# Minibinder interface review: a YmaF family protein

The target was a YmaF family protein from Eubacteriales, possibly a single domain of it. Its binding site lay mostly on β-strands, with adjoining loops, and mixed hydrophobic side chains with charged ones. The binder had 83 residues.

Target sequence: MCSEETKGQGRFYPHVHEVLGSTQLTGSCCEAPHNHRFATVTGDAIKRGNNHVHKIEFGTDTFDDHEHSFCGETSPAVFISKTRHVHYIKGYTTTDDGHKHEFRVGTLIDNPIECR

Starting binder: GLRQAQVILQNGRIVAQVIAVYDEESDRYEVFALLFSDDEVVVRTVTAEMRQLSDDNEVEATVYDEDGNELVRGTGVLHESNQ

Predicted starting complex, target first:
């Protein structure tokens, strides 16, 4: 069980976020548009001033014999309540199979780590 | 449980993502949307409506603010966690 004393008392605490998303459609008039799905968990919180970010890394699913990846950081936290927050990421995947995909994704809410 | 995110597209672009978060204090789910634009992302409490279109897998999704005004409408896609 996680210690309840580590949360919400003016101290920074370890946590991660689950991320479920997909890329935007990419295609031309000569090829059907397609996208890719991804699911990952961020790294631990990294302090940035009075807020924080997380490292995020994923590989997409394979579609039509190719896949893409991404490595970067989330936005600062966006609080939806006193005790819950999310982050977002806007960016582009790697270029693979001659193209890349733009994506936009929000994280799920914060999930404390260091549970026993 | 099941981890879910509902993504809303317009013309192949992601314009919103809807998440539901269980609130133990109220014993209900609260629904939030991230509203994506070119310059900013806004997070708001919303209600969302999904409607299956005919027999294909296409779903229409509409997101409303707390007053019932439409914020965004588009093609909905449900993403589930990989177990």
């Amino acid at each position: 069980m996680c210690s309840e004393e580590t949360k919400g008392q003016g101290r920074f605490y370890p946590h991660v976020h689950e991320v479920l998303g997909s890329t935007q459609l990419t295609g031309s008039c000569c090829e059907a548009p397609h996208n890719h799905r991804f699911a990952t968990v961020t790294g631990d919180a990294i302090k940035r001033g009075n807020n924080h970010v997380h490292k995020i890394e994923f590989g997409t699913d394979t579609f039509d014999d190719h896949e893409h990846s991404f490595c970067g950081e989330t936005s600062p936290a966006v609080f939806i309540s006193k005790t819950r927050h999310v982050h977002y990421i806007k960016g582009y995947t790697t270029t693979d199979d001659g193209h890349k995909h733009e994506f936009r994704v929000g994280t799920l809410i914060d999930n404390p780590i260091e549970c026993r | 449980g099941l981890r879910q995110a509902q993504v809303i597209l317009q013309n192949g672009r992601i314009v919103a993502q809807v998440i539901a978060v269980y609130d133990e204090e109220s014993d209900r789910y609260e629904v939030f949307a991230l509203l994506f634009s070119d310059d900013e992302v806004v997070v708001r409490t919303v209600t969302a409506e999904m409607r299956q279109l005919s027999d294909d897998n296409e779903v229409e999704a509409t997101v409303y603010d707390e007053d019932g005004n439409e914020l965004v409408r588009g093609t909905g896609v449900l993403h589930e966690s990989n177990q």

Every structure and outcome described here was computed, and none was measured. Each variant was made from the best design so far and compared with it. All replacements were in the binder.

## I19L and L78Q

With I19L and L78Q, predicted binding was essentially unchanged. Leu19, like isoleucine, only grazed target Val86, Thr107 and Leu108, while loop residue Gln78 made marginal contact with target Arg37. Neither replacement was kept.

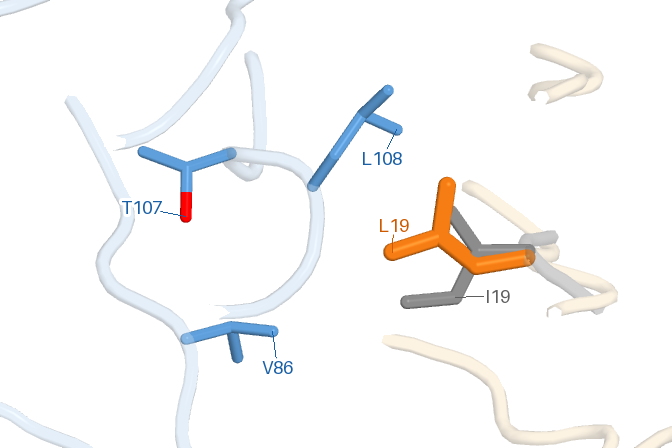
I19L beside Val86, Thr107 and Leu108, with the old side chain gray, the new one orange and target residues blue. Throughout, dashed lines are the polar contacts of just the one model drawn; the text counts only contacts that most of the models share.

## Q6T and V77I

The Q6T and V77I variant was predicted to bind better. Position 6 had no lasting target contact either way. Valine at 77 had brushed target Arg37, and the larger isoleucine also reached Ser22 and Asn35, while binder His79 gained packing against target Leu20. A closer fit there may have helped, though neither replacement was isolated. Both were carried forward.

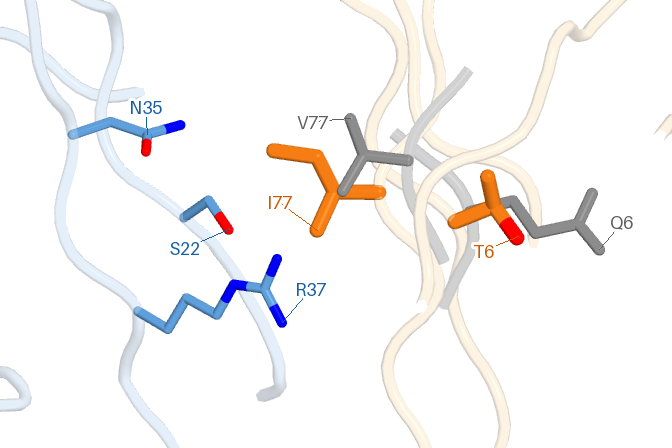
V77I and Q6T, with target Ser22, Asn35 and Arg37.

## L34I and I77V

L34I with the reversion I77V scored about level with the best design so far. Ile34 settled against target Gly106, which leucine had only skimmed. Val77 packed against target Arg37, and binder Asp56 formed a salt bridge with that arginine. Isoleucine at 77 thus appeared dispensable in this combination, but the variant was not kept.

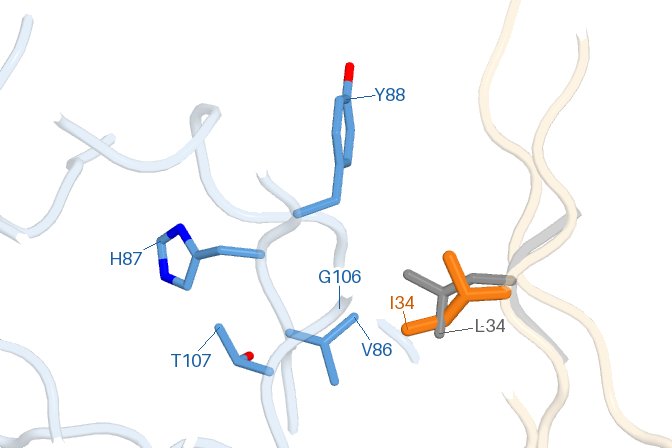
L34I near target Val86, Tyr88 and Gly106.

## L34F and Q83E

L34F and Q83E left predicted binding about the same. Phe34 spread over target Val86, Tyr88 and Gly106, but binder Gln17 stopped packing against Gly106, so the ring may have traded one contact for another. Glu83 lost glutamine's faint contact with target Glu18. Both were dropped.

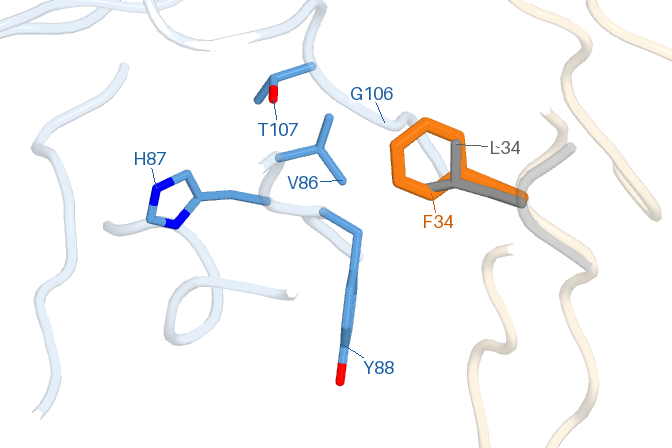
L34F among target Val86, Tyr88 and Gly106.

## L9W and G12L

Predicted binding was reduced by L9W and G12L. Trp9 lost leucine's light contacts with target Thr23, Leu25 and Asn35. Leu12 packed against target Leu25 but lacked the backbone hydrogen bond that glycine had made to it. The binder shifted, breaking the salt bridge from its Arg3 to target Glu18. The pair was discarded.

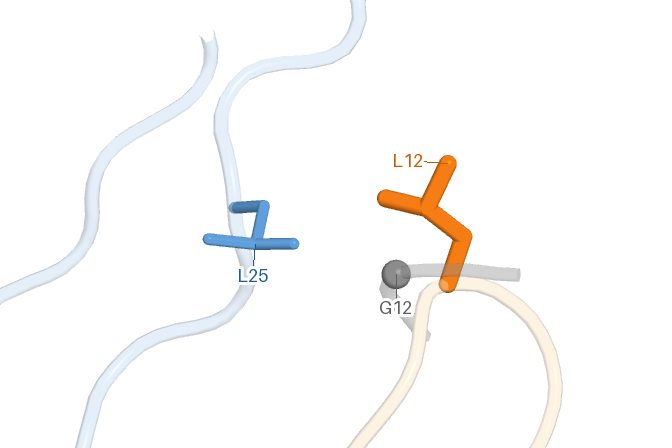
G12L next to target Leu25.

## I14L and F32Y

The variant carrying I14L and F32Y scored below the best design so far and was set aside. Ile14 had packed against target Thr23, Gln24 and Arg104, with backbone hydrogen bonds to Gln24 and Arg104. Leucine held only Arg104, whereas Tyr32 preserved the packing on target Ile80. Isoleucine's β-branched shape, which favors strands, may have mattered, although the tyrosine could also have contributed.

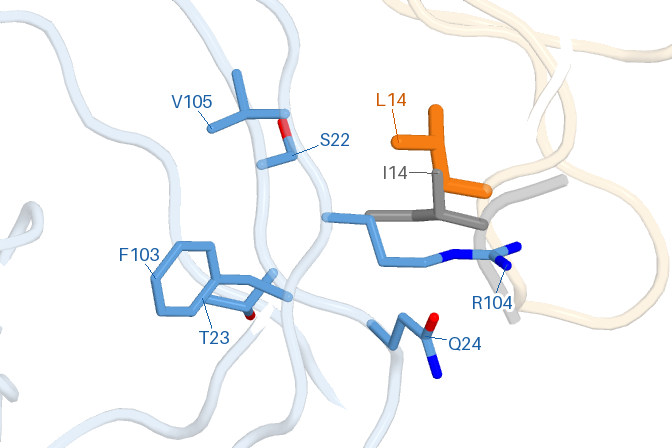
I14L with target Thr23, Gln24 and Arg104.

## Q17W and L34T

Q17W with L34T was predicted to bind worse. Gln17 had hydrogen-bonded to the target backbone at Leu20 and Gly106. Tryptophan covered more surface but kept only the Gly106 bond, plausibly because its ring can donate a hydrogen bond but lacks glutamine's accepting oxygen. The smaller Thr34 just reached target Tyr88, and binder His79 lost contacts with target Ser22 and Arg37. Neither replacement was retained.

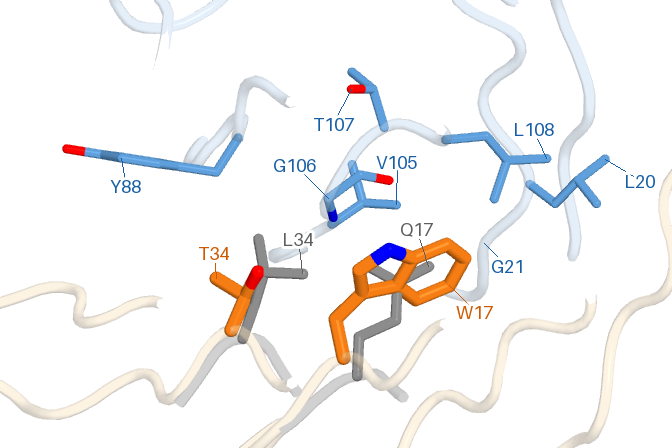
Q17W and L34T around target Leu20, Tyr88 and Gly106.

## Q4V and V43D

Predicted binding fell sharply with Q4V and V43D, which were discarded. Val4 gave up only a slight contact with target Leu108. Asp43 still lay against target Val78, placing a charge on a hydrophobic surface, and the cost of shedding its water was a likely cause. The binder's Arg3 salt bridge to target Glu18 also disappeared.

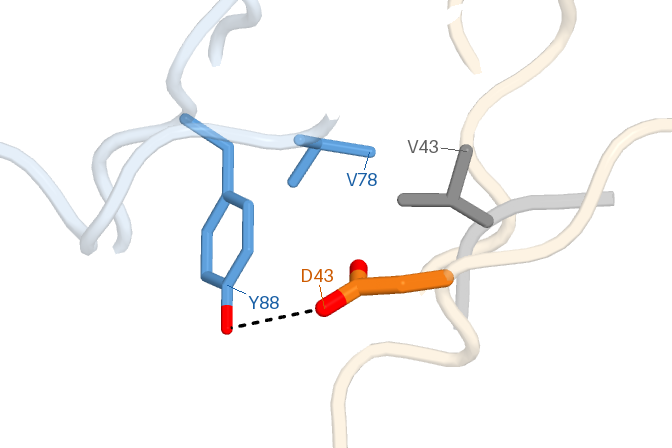
V43D beside target Val78 and Tyr88, with the old binder laid onto the new pose.

## Y22D and D38N

Y22D and D38N made no appreciable difference to predicted binding and were not kept. Position 22 stayed clear of the target, and Asn38 grazed target Lys90 as aspartate had. The negative charge at 38 seemed to contribute little.

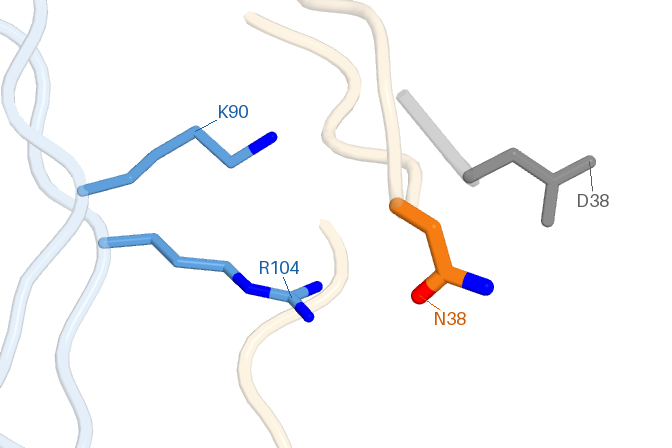
D38N near target Lys90 and Arg104.

## R13M and I14M

The R13M and I14M variant scored far below the best design so far and was dropped. Met13 removed a like-charge pairing with target Arg104 but sacrificed a salt bridge to Glu102. Met14 retained only packing against Arg104, losing isoleucine's backbone hydrogen bonds, and binder Gly12 lost its bond to target Leu25. The flexible methionines apparently held this stretch of backbone less well.

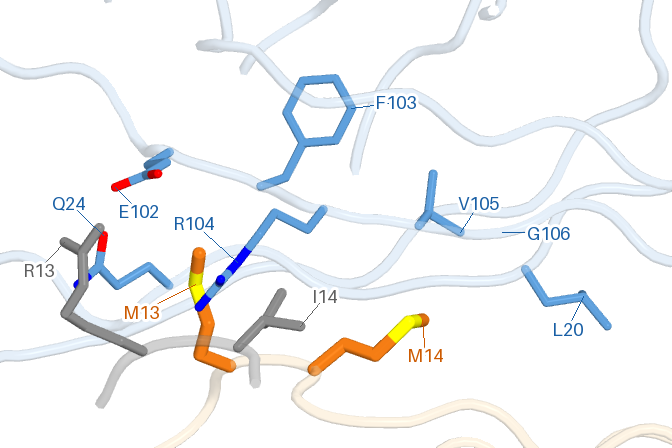
I14M and R13M with target Gln24, Glu102 and Arg104.

## L9E and F36V

With L9E and F36V, the binder was predicted to bind much worse. Glu9 brought a charge close to target Thr23, Gln24 and Leu25. Phe36 had covered target Arg104 and Val105, but valine reached only Arg104. Binder Gly12 and Arg13 also lost their bonds to target Leu25 and Glu102. Either the charge or the missing ring could have been responsible, and neither replacement was kept.

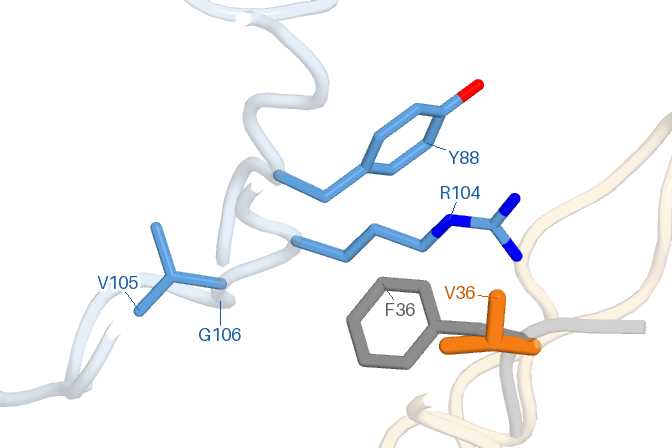
F36V near target Arg104 and Val105.

## G12T and D39E

Predicted binding was about unchanged by G12T and D39E, which were not carried forward. Thr12 lost the backbone bond to target Leu25, and Glu39 lost a faint contact with Lys90. The binder shifted, its Leu2 and Gln4 picking up target Ile109 and Leu108. A similar shift had accompanied L9W and G12L, so losing glycine did not obviously explain that earlier decline.

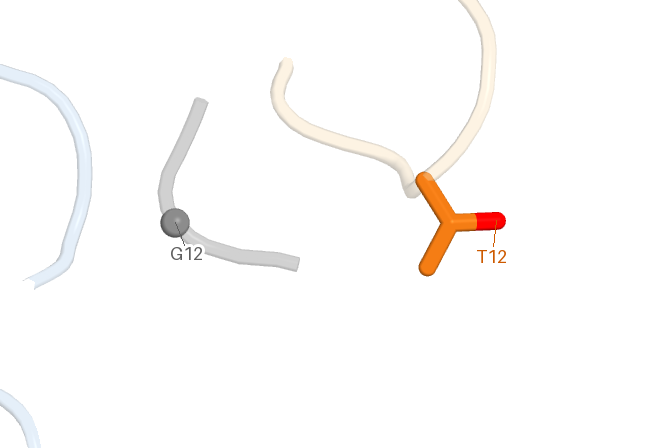
G12T, with the old binder laid onto the new pose and no target residue close enough to draw.

## F32L and S81F

F32L and S81F scored roughly the same as the best design so far, which stayed in place. Leu32 packed against target Ile80 as phenylalanine had, suggesting that a ring was unnecessary there. Phe81, like serine, rested on target Leu20, with no evident benefit from its bulk.

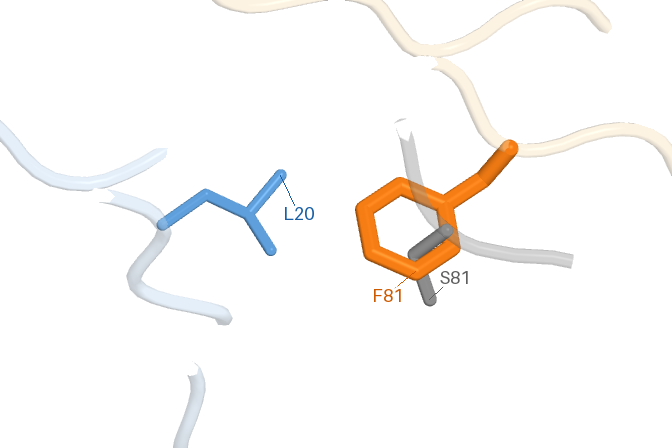
S81F against target Leu20.

## L9F and N57Y

L9F and N57Y greatly reduced predicted binding and were discarded. Leu9 had lightly touched target Thr23, Leu25 and Asn35, and Asn57 had brushed Arg37. The variant could not be placed reliably on the target, so no new contacts could explain the loss. Every variant replacing Leu9 had fared worse, though always with a second replacement.

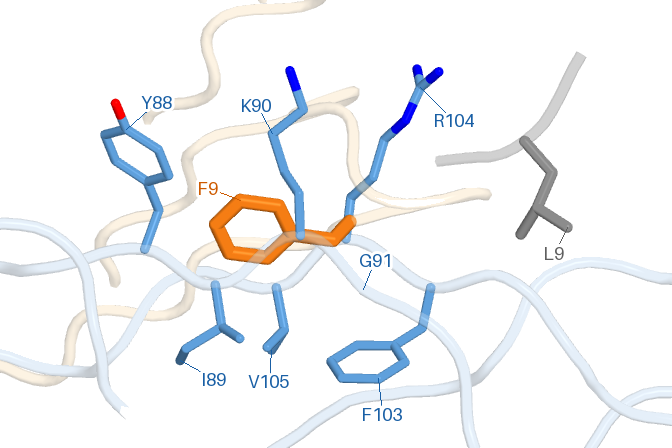
L9F laid onto the earlier design's pose, with target residues including Tyr88, Lys90 and Arg104.

## T6Q and I19L

The reversion T6Q with I19L left predicted binding much as it was, and neither was kept. Position 6 again stayed off the target, and Leu19 lost isoleucine's packing against target Leu108. Since positions 6 and 77 had each been reverted without clear cost, albeit alongside other replacements, the source of their joint gain remained uncertain.

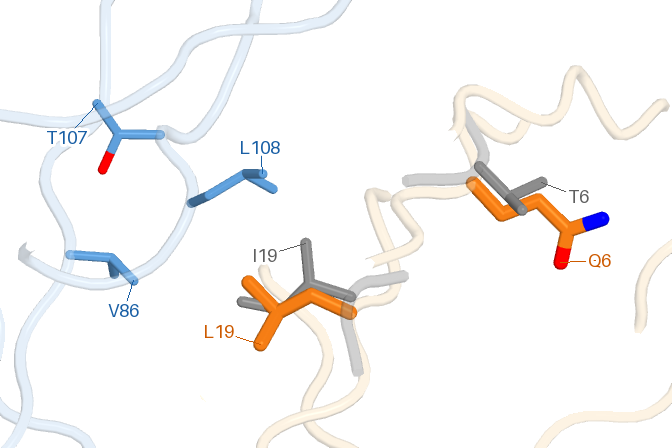
I19L and T6Q, with target Val86, Thr107 and Leu108.

## I8L and H79R

Predicted binding was improved by I8L and H79R, and both were kept. Position 8 made no stable target contact before or after. His79 had packed against target Leu20, Gly21 and Arg37 and hydrogen-bonded to Ser22. Arg79 still packed against Leu20 but bonded to the target backbone at Gly21 and Phe38. Arginine's reach and hydrogen-bond donors probably suited those backbone oxygens, though an indirect effect of Leu8 could not be excluded.

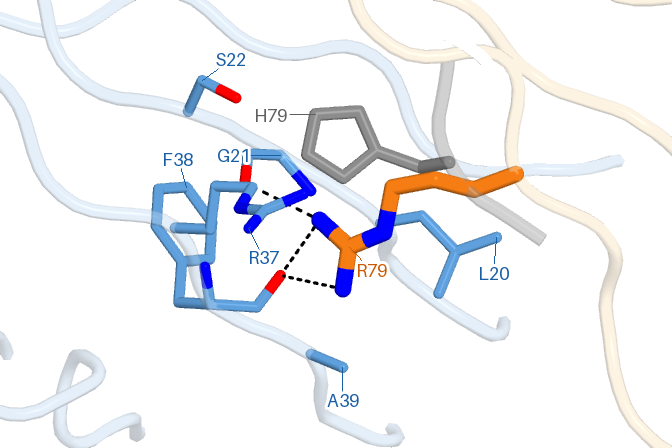
H79R among target Leu20, Gly21, Ser22, Arg37 and Phe38.

## The resulting design and what the predictions favor

The best design overall carried Q6T, I8L, V77I and H79R. It was predicted to bind far better than the starting binder, with a confidently modelled interface.

Final binder: GLRQATVLLQNGRIVAQVIAVYDEESDRYEVFALLFSDDEVVVRTVTAEMRQLSDDNEVEATVYDEDGNELVRGTGILRESNQ

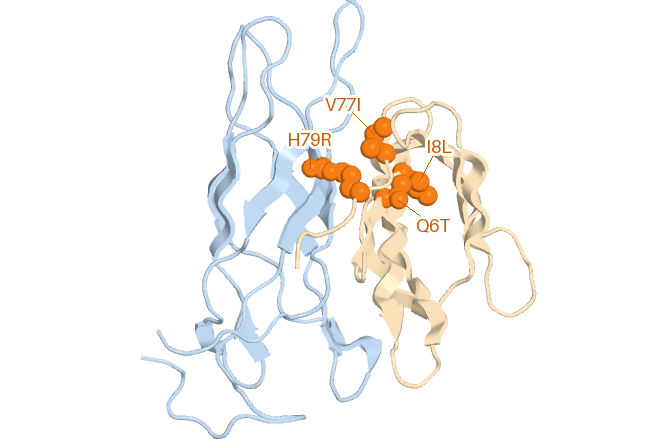
The final complex, with the target pale blue, the binder pale orange and side chains that differ from the start as orange spheres.

Because replacements came in pairs, preferences at single positions remained inferences. The predictions favored polar binder side chains that reached the target's backbone: glutamine at 17 for Leu20 and Gly106, and arginine at 79 for Gly21 and Phe38. They also favored isoleucine at binder position 14, against target Thr23, Gln24 and Arg104, with Arg13 beside it pairing with target Glu102.

Hydrophobic packing carried much of the rest. Binder Phe36 covered target Arg104 and Val105, and binder Val43 met target Val78 and Val86. Phenylalanine or leucine served at binder position 32, and leucine, isoleucine or phenylalanine at 34.

The predictions argued against replacing binder Leu9 with an aromatic or acidic residue, putting a charge at 43, shrinking Phe36, or exchanging Ile14 for leucine or methionine. Extra bulk at 17, 34 or 81 brought no predicted gain. On this target, they favored side chains that fitted closely while preserving hydrogen bonds to its backbone.